Mutations in a minibinder against a bacterial acetyltransferase

An isoleucine stands out on a surface loop of this bacterial acetyltransferase, just past the end of a helix rich in acidic residues. Variants of a 70-residue minibinder were compared at this site. All structures and changes in binding came from computation, and none from experiment.

Target sequence: MTANVERASRPDAAGAEHRESARFEIRRLARADIPELIDLCREHAVYEGAIYEETGQADRLADALFGAAPSLHGWFVLQSGAACGFMTATIDFATWTARSFVHMDCLYLRPEARGKGAGRALIASLRDFARQRDCDLIQWQTPPSNELGIRFYDGIGAVNKPKLRYFLNV

Starting binder: GKPVPRRTVEFMAGRPTRALRDFADRRKPRLAEASKSDSDKARRRQAQIREYLKAVDGILADHAAQGRND

A model of the two together, with the target as the first chain:
């Protein structure tokens, strides 16, 4: 009876159609990941209705992620060893609280990875990162037209606040 | 300019027809207006936009040939 219970509880690979996040791995980016990161950035830009700029991005990303004082932090989410999304973040500082906070810059999943827990797994990793850095707040922005992303963010308990984002060329 | 990478073209080809039309419609007027800038950066950006519009036009033609209009 005990062996049958253990066998009956094992998922069959053919029957894994509805299982969420069963095989997602989250890991930090490494230098060798830069080409794949750029491929995902191109997809993310197209998804957002934009065109990814390619004027030295690989070198500047490598310096930001892996230089002596990294200013950017990154993760892949992988399914069966293949990256199916990424997330990047920075540490920023709020003058009023005199505290650091995490700024999530990008969160992108390939279409086939959506709705299966990969985004929640990335957010969980970002919370761990924030705690390790003594940050108790994560902030990010999304365009109002990103209905799918907004539903996801509301679903994890994030609170939105409207602001105007200004751009000034120097 | 450099062609749009094949993986990106494949991603674009899977998008709804209306999203591709909207993408192209937003870019064509800006390309015409940007013709007065002569910096190397502006020229490279214009060339990149042209490659994306070329790829989108090809995909839209394929959608039409397939009877796809989502």
């Amino acid at each position: 009876m005990t062996a049958n219970v253990e066998r009956a509880s094992r998922p069959d690979a053919a029957g894994a159609e509805h299982r969420e996040s069963a095989r997602f791995e989250i890991r930090r980016l490494a230098r060798a990941d830069i080409p794949e990161l750029i491929d995902l950035c191109r997809e993310h830009a197209v998804y957002e209705g934009a065109i990814y700029e390619e004027t030295g991005q690989a070198d500047r990303l490598a310096d930001a992620l892996f230089g002596a004082a990294p200013s950017l932090h990154g993760w892949f989410v992988l399914q069966s060893g293949a990256a199916c999304g990424f997330m990047t973040a920075t540490i920023d500082f709020a003058t009023w609280t005199a505290r650091s906070f995490v700024h999530m810059d990008c969160l992108y999943l390939r279409p086939e990875a959506r709705g299966k827990g990969a985004g929640r797994a990335l957010i969980a990793s970002l919370r761990d990162f924030a705690r390790q850095r003594d940050c108790d707040l994560i902030q990010w922005q999304t365009p109002p037209s990103n209905e799918l992303g907004i539903r996801f963010y509301d679903g994890i308990g994030a609170v939105n606040k409207p602001k105007l984002r200004y751009f000034l060329n120097v | 300019g450099k062609p749009v990478p094949r993986r990106t073209v494949e991603f674009m080809a899977g998008r709804p027809t209306r999203a591709l039309r909207d993408f192209a419609d937003r870019r064509k007027p800006r390309l015409a207006e940007a013709s007065k800038s002569d910096s190397d950066k502006a020229r490279r950006r214009q060339a990149q936009i042209r490659e994306y519009l070329k790829a989108v036009d090809g995909i839209l033609a394929d959608h039409a040939a397939q009877g796809r209009n989502d």

At the start, the binder's first helix lay against the acidic helix, while its second and third helices met the target loop around Ile51. Each design was made from the best one so far, called the parent, and judged against it.

Design 1. Binder Phe11, which rested on target Glu43, Val46 and Tyr47 from the first helix, was mutated to Arg. Predicted affinity decreased sharply, and the parent was kept. The variant could not be placed reliably, suggesting that this position needed a nonpolar side chain despite the acids nearby.

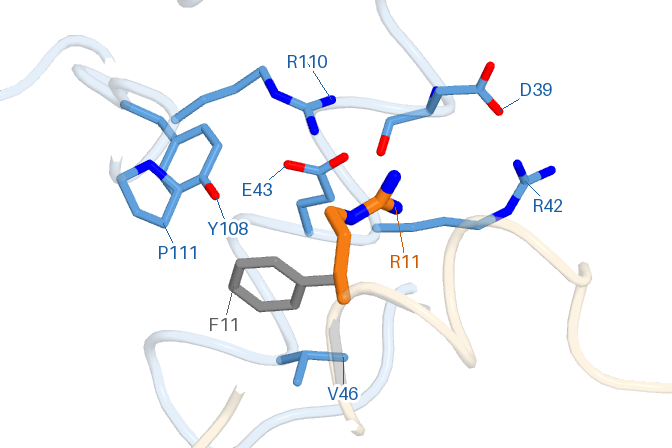
Phe11 to Arg laid onto the parent's pose, with the old side chain gray, the new one orange and target residues, including Glu43, Val46 and Pro111, blue. In every panel, a dashed line is a polar contact in that particular model; the text follows the consensus of the predictions, so the two can differ.

Design 2. Arg7 to Glu altered a first-helix residue that formed salt bridges with target Glu36, Asp39 and Glu43. The mutation was predicted to weaken binding greatly and was dropped. No dependable binding mode emerged, probably because the acidic cluster repelled the new carboxylate.

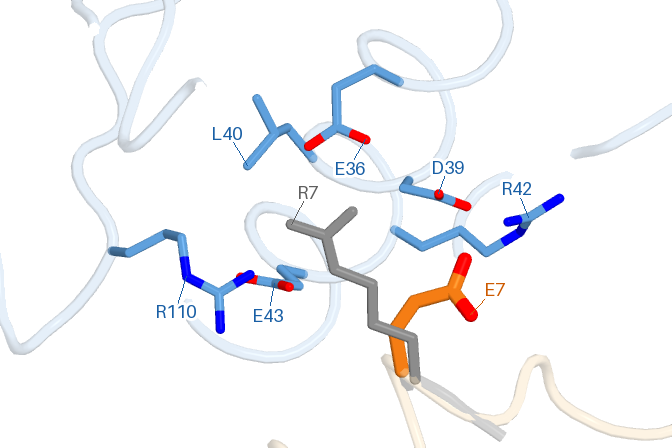
Arg7 to Glu on the parent's pose, with target Glu36, Asp39, Glu43 and Arg110.

Design 3. In the binder's second helix, Phe23, which lay against target Gly49 and Ile51, was changed to Tyr. This was expected to enhance affinity, and the design became the parent. Tyr23 contacted target Val46, Gly49 and Ala50 and hydrogen-bonded to the Ala50 backbone. Its hydroxyl likely anchored the ring, outweighing a hydrogen bond lost between binder Arg45 and the target's Ile51 backbone.

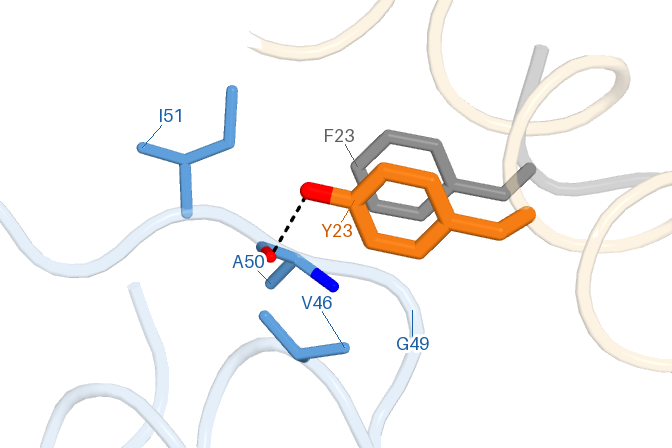
Phe23 to Tyr, with target Val46, Gly49, Ala50 and Ile51.

Design 4. Phe11 to Arg was combined with Tyr52 to Val in the binder's third helix. In the parent, Phe11 touched target Glu43, Val46 and Pro111, and Tyr52 touched target Ile51. Predicted affinity decreased steeply, and neither mutation was retained. The complex could not be modelled with confidence. Arg11 alone had done the same, so the valine's effect remained unknown.

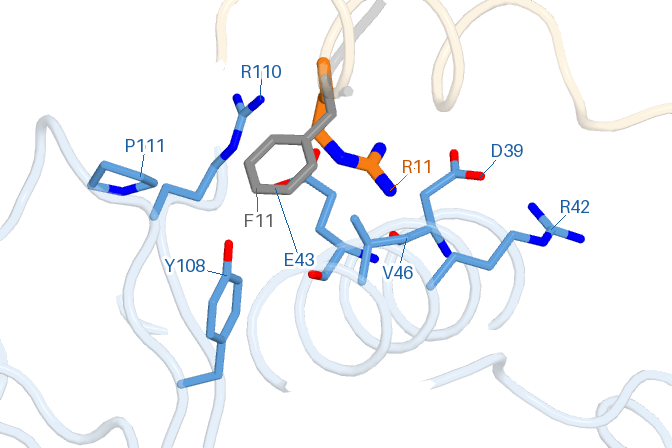
Phe11 to Arg on the parent's pose, near target Glu43, Val46 and Pro111.

Design 5. The binder received Arg26 to Tyr and Gln48 to Phe. Arg26, in the second helix, had touched target Gly49 and hydrogen-bonded to the Glu48 backbone; Gln48, in the third, had touched target Ile51 and hydrogen-bonded to the target's Tyr52 backbone. The pair was expected to reduce affinity greatly and was discarded. No reliable placement was found. Lost hydrogen bonds or crowding by the rings may have contributed, but neither mutation was isolated.

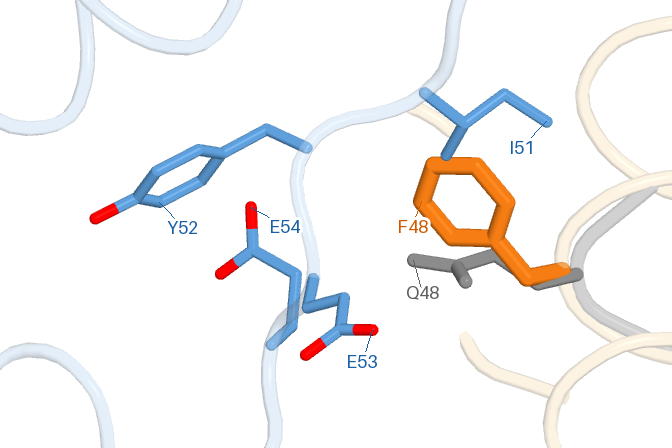
Gln48 to Phe on the parent's pose, with target Ile51, Tyr52, Glu53 and Glu54.

Design 6. Arg27 to Leu came with Lys41 to Glu. Binder Arg27, in the second helix, had hydrogen-bonded to the backbone of target Gly49 and touched Ile51, whereas Lys41, in the third, had no consistent partner. Together the mutations were predicted to strengthen binding, and both were carried forward. Leu27 settled against target Ala50 and Ile51, while binder Arg30 took over the Gly49 bond and touched Ala50. Glu41 sat near the like charge of target Glu53. A better nonpolar fit to the loop was plausible, although the credit could not be divided.

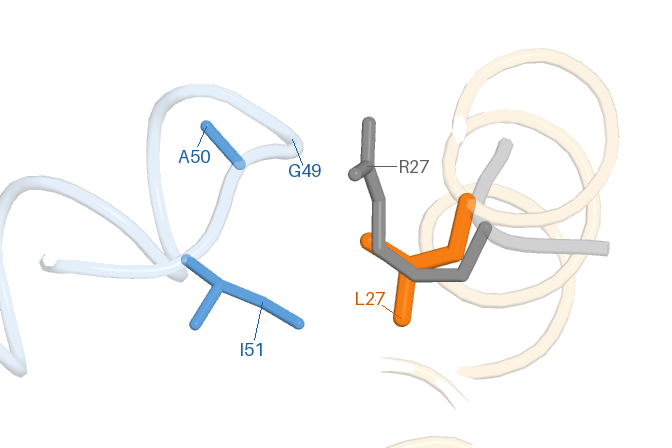
Arg27 to Leu, with target Gly49, Ala50 and Ile51.

Design 7. Binder Arg26, still hydrogen-bonded to the target's Glu48 backbone and touching Gly49, was mutated to Lys. Predicted affinity was essentially unchanged, and the parent stayed. Lys26 only grazed Gly49, which suggested that the hydrogen bond added little.

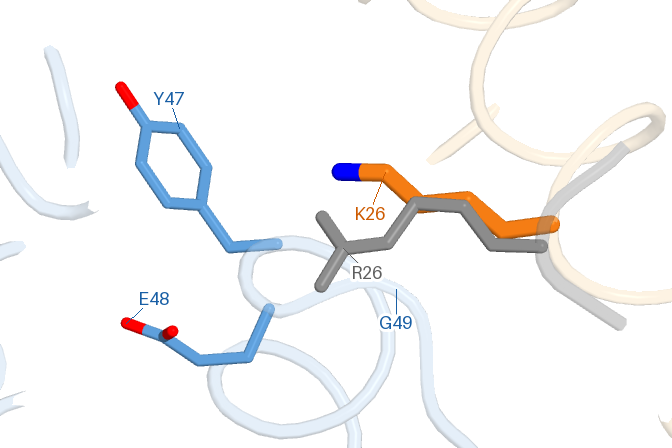
Arg26 to Lys, with target Tyr47, Glu48 and Gly49.

Design 8. Arg15 to Glu changed a binder loop residue that leaned on target Tyr47. It was predicted to weaken binding substantially and was not kept. Glu15 made only glancing contact with target Tyr47 and Pro111. Arginine's long chain and flat cationic tip probably suited the aromatic ring, and the acidic surroundings, better than a shorter anion did.

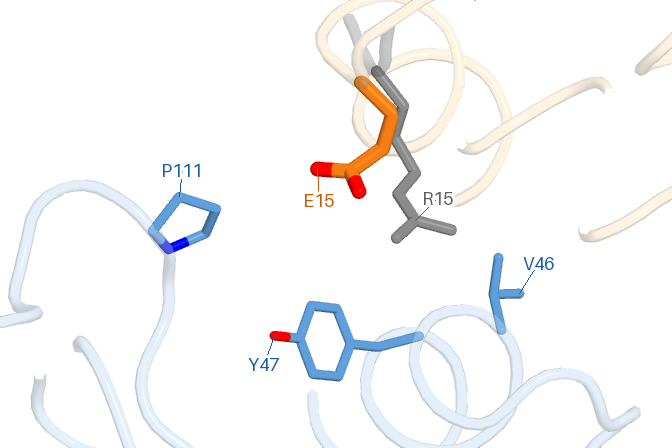
Arg15 to Glu, with target Val46, Tyr47 and Pro111.

Design 9. In the binder's third helix, Arg45, which just brushed target Glu53, was mutated to Lys. Affinity was expected to stay about the same, and the parent was retained. Lys45 had no lasting target contact, but there had apparently been little to lose.

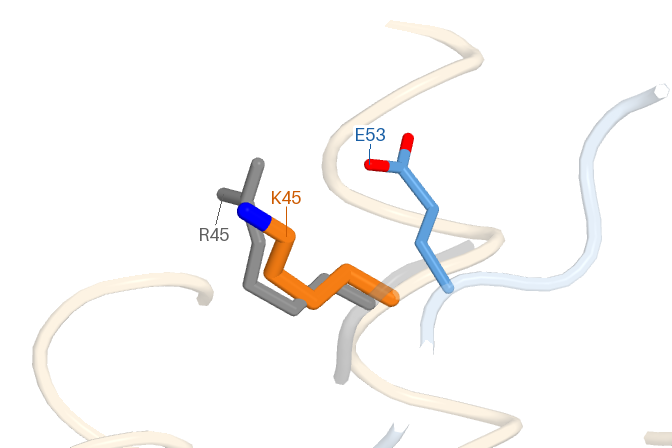
Arg45 to Lys, with target Glu53.

Design 10. Tyr23 to Ile replaced the binder ring that contacted target Val46, Gly49 and Ala50 and hydrogen-bonded to the Ala50 backbone. Predicted affinity decreased, so tyrosine stayed. The binder adopted a different pose, with Ile23 against target Val46 and Tyr47. Like the original phenylalanine, isoleucine lacked the hydroxyl that seemed to secure this position to the loop.

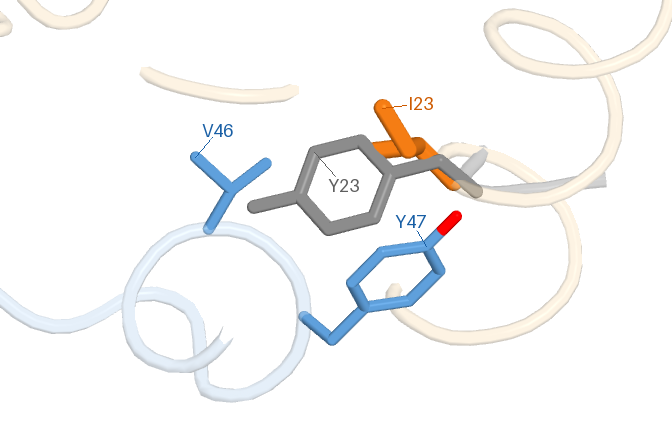
Tyr23 to Ile, with the parent laid onto the new pose beside target Val46 and Tyr47.

Design 11. Arg15 to Lys was paired with Leu27 to Ile. Binder Arg15 had rested on target Tyr47, and Leu27 on target Ala50 and Ile51. The combination was expected to reduce affinity severely and was set aside. Lys15 scarcely reached target Val46 and Tyr47, Ile27 kept only Ile51, and binder Arg30 lost its bond to target Gly49. With charge and hydrophobicity conserved, shape probably mattered at one or both positions.

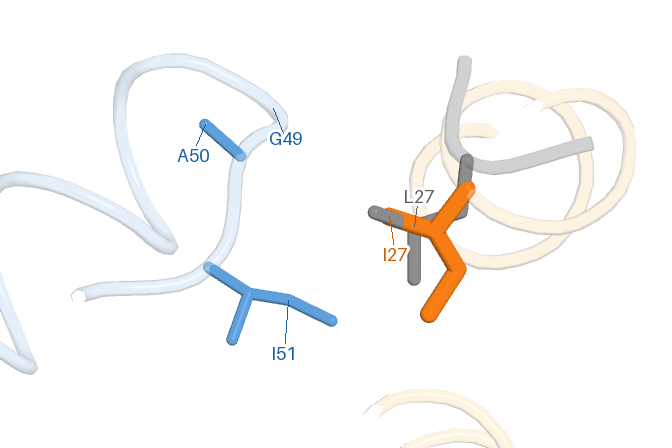
Leu27 to Ile, with target Gly49, Ala50 and Ile51.

Design 12. Arg30, in the binder's second helix, was mutated to Gln. It had hydrogen-bonded to the backbone of target Gly49 and touched Ala50. Predicted affinity increased, making this design the parent. Gln30 kept the hydrogen bond but gave up Ala50, so the contacts did not explain the gain.

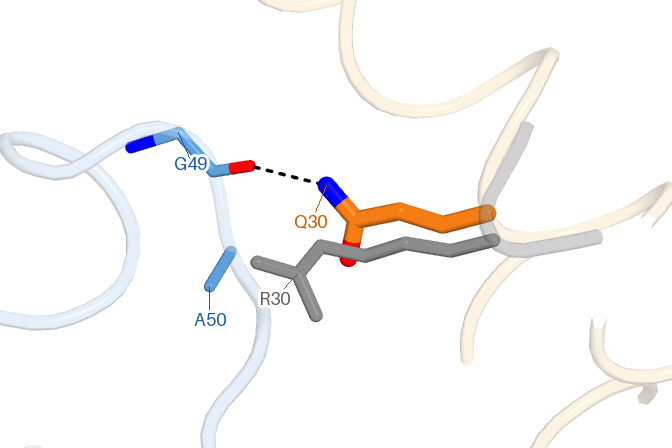
Arg30 to Gln, with target Gly49 and Ala50.

Design 13. Arg7 to Tyr was introduced with Gln48 to Trp. Binder Arg7 had paired with target Glu36, Asp39 and Glu43, and Gln48 had lain against target Ile51. The mutations were predicted to weaken binding greatly, and both were dropped. The binder's placement became uncertain. Losing the positive charge at position 7 was a likely cause, though the bulky tryptophan may have contributed.

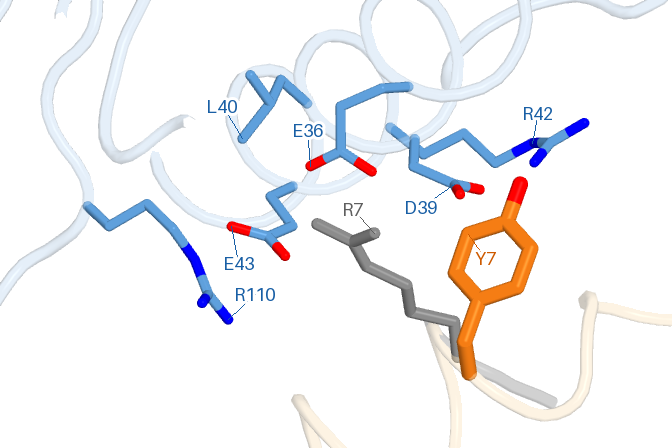
Arg7 to Tyr on the parent's pose, with target Glu36, Asp39 and Glu43.

Design 14. Binder Gln48, in contact with target Ile51, was mutated to Tyr. This was expected to reduce affinity, and glutamine was kept. Tyr48 touched target Ile51, Glu53 and Glu54 and hydrogen-bonded to the Glu54 backbone, but binder Ile49 lost contact with Ile51. The ring may have gained peripheral contacts at the cost of more valuable nonpolar packing.

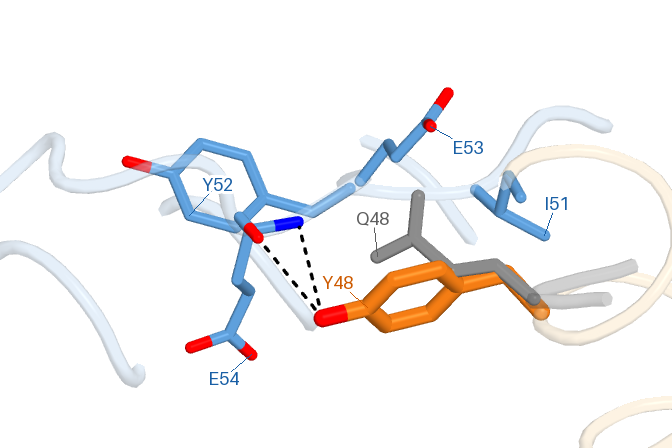
Gln48 to Tyr, with target Ile51, Tyr52, Glu53 and Glu54.

Design 15. Phe11 to Lys accompanied Gln30 to His. Binder Phe11 had covered target Glu43, Val46 and Pro111, while Gln30 had hydrogen-bonded to the target's Gly49 backbone. Predicted affinity decreased sharply, leaving the parent in place. No trustworthy complex was obtained. The result echoed the earlier cation at position 11, although histidine's share could not be separated.

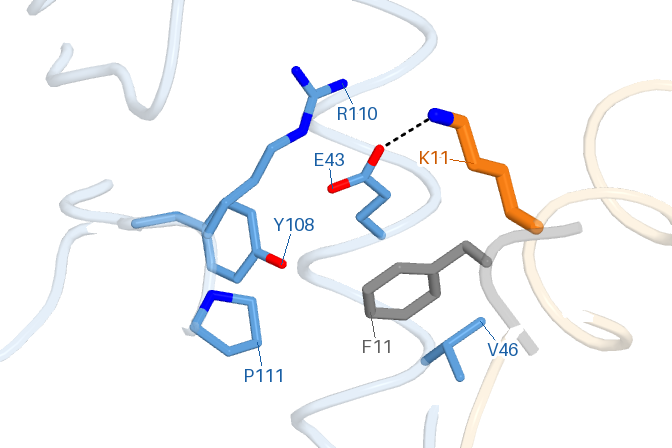
Phe11 to Lys, with target Glu43, Val46 and Pro111.

Design 16. Phe11 to Leu replaced the same binder ring over target Glu43, Val46 and Pro111. It was predicted to weaken binding and was not adopted. Leu11 touched target Glu43, Val46 and Tyr47. Binder Arg7 lost its salt bridge to target Glu36 and its packing against Asp39, and binder Met12 left target Val46. Leucine seemed better tolerated than a charge, yet less able than phenylalanine to seat the first helix.

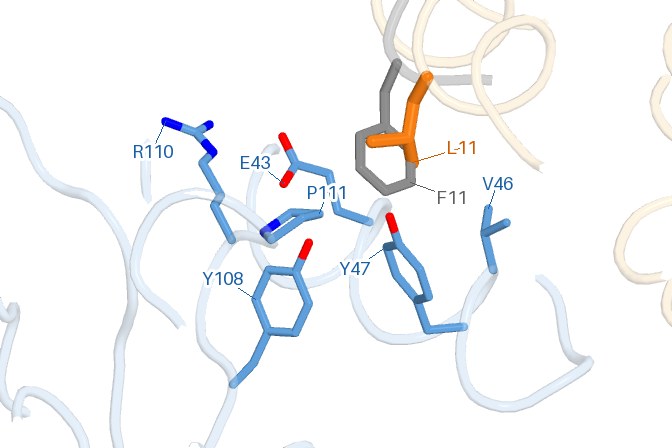
Phe11 to Leu, with target Glu43, Val46, Tyr47 and Pro111.

The best overall was design 12, carrying Phe23 to Tyr, Arg27 to Leu, Arg30 to Gln and Lys41 to Glu. Its predicted affinity was far higher than that of the starting binder.

Final binder: GKPVPRRTVEFMAGRPTRALRDYADRLKPQLAEASKSDSDEARRRQAQIREYLKAVDGILADHAAQGRND

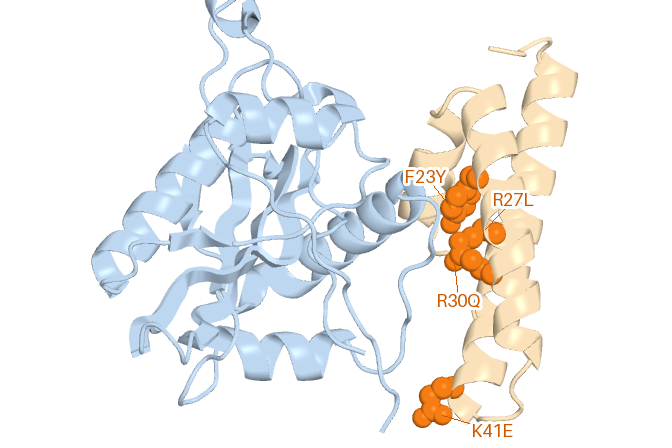
The final complex, with the target pale blue, the binder pale orange and side chains that differ from the start as orange spheres.

Along the target's helix, the predictions favored a binder with Arg7 facing the acidic cluster, an aromatic Phe11 over Val46 and Pro111, and Arg15 against Tyr47. Along the target's loop, they favored backbone hydrogen bonds from binder Tyr23 and Gln30, in a design that also set Leu27 against target Ala50 and gathered binder Gln48, Ile49 and Tyr52 around target Ile51. Binder positions 26 and 45 tolerated lysine. The predictions argued against acids at 7 or 15, a cation or a smaller aliphatic residue at 11, loss of the tyrosine at 23, and an aromatic ring at 48.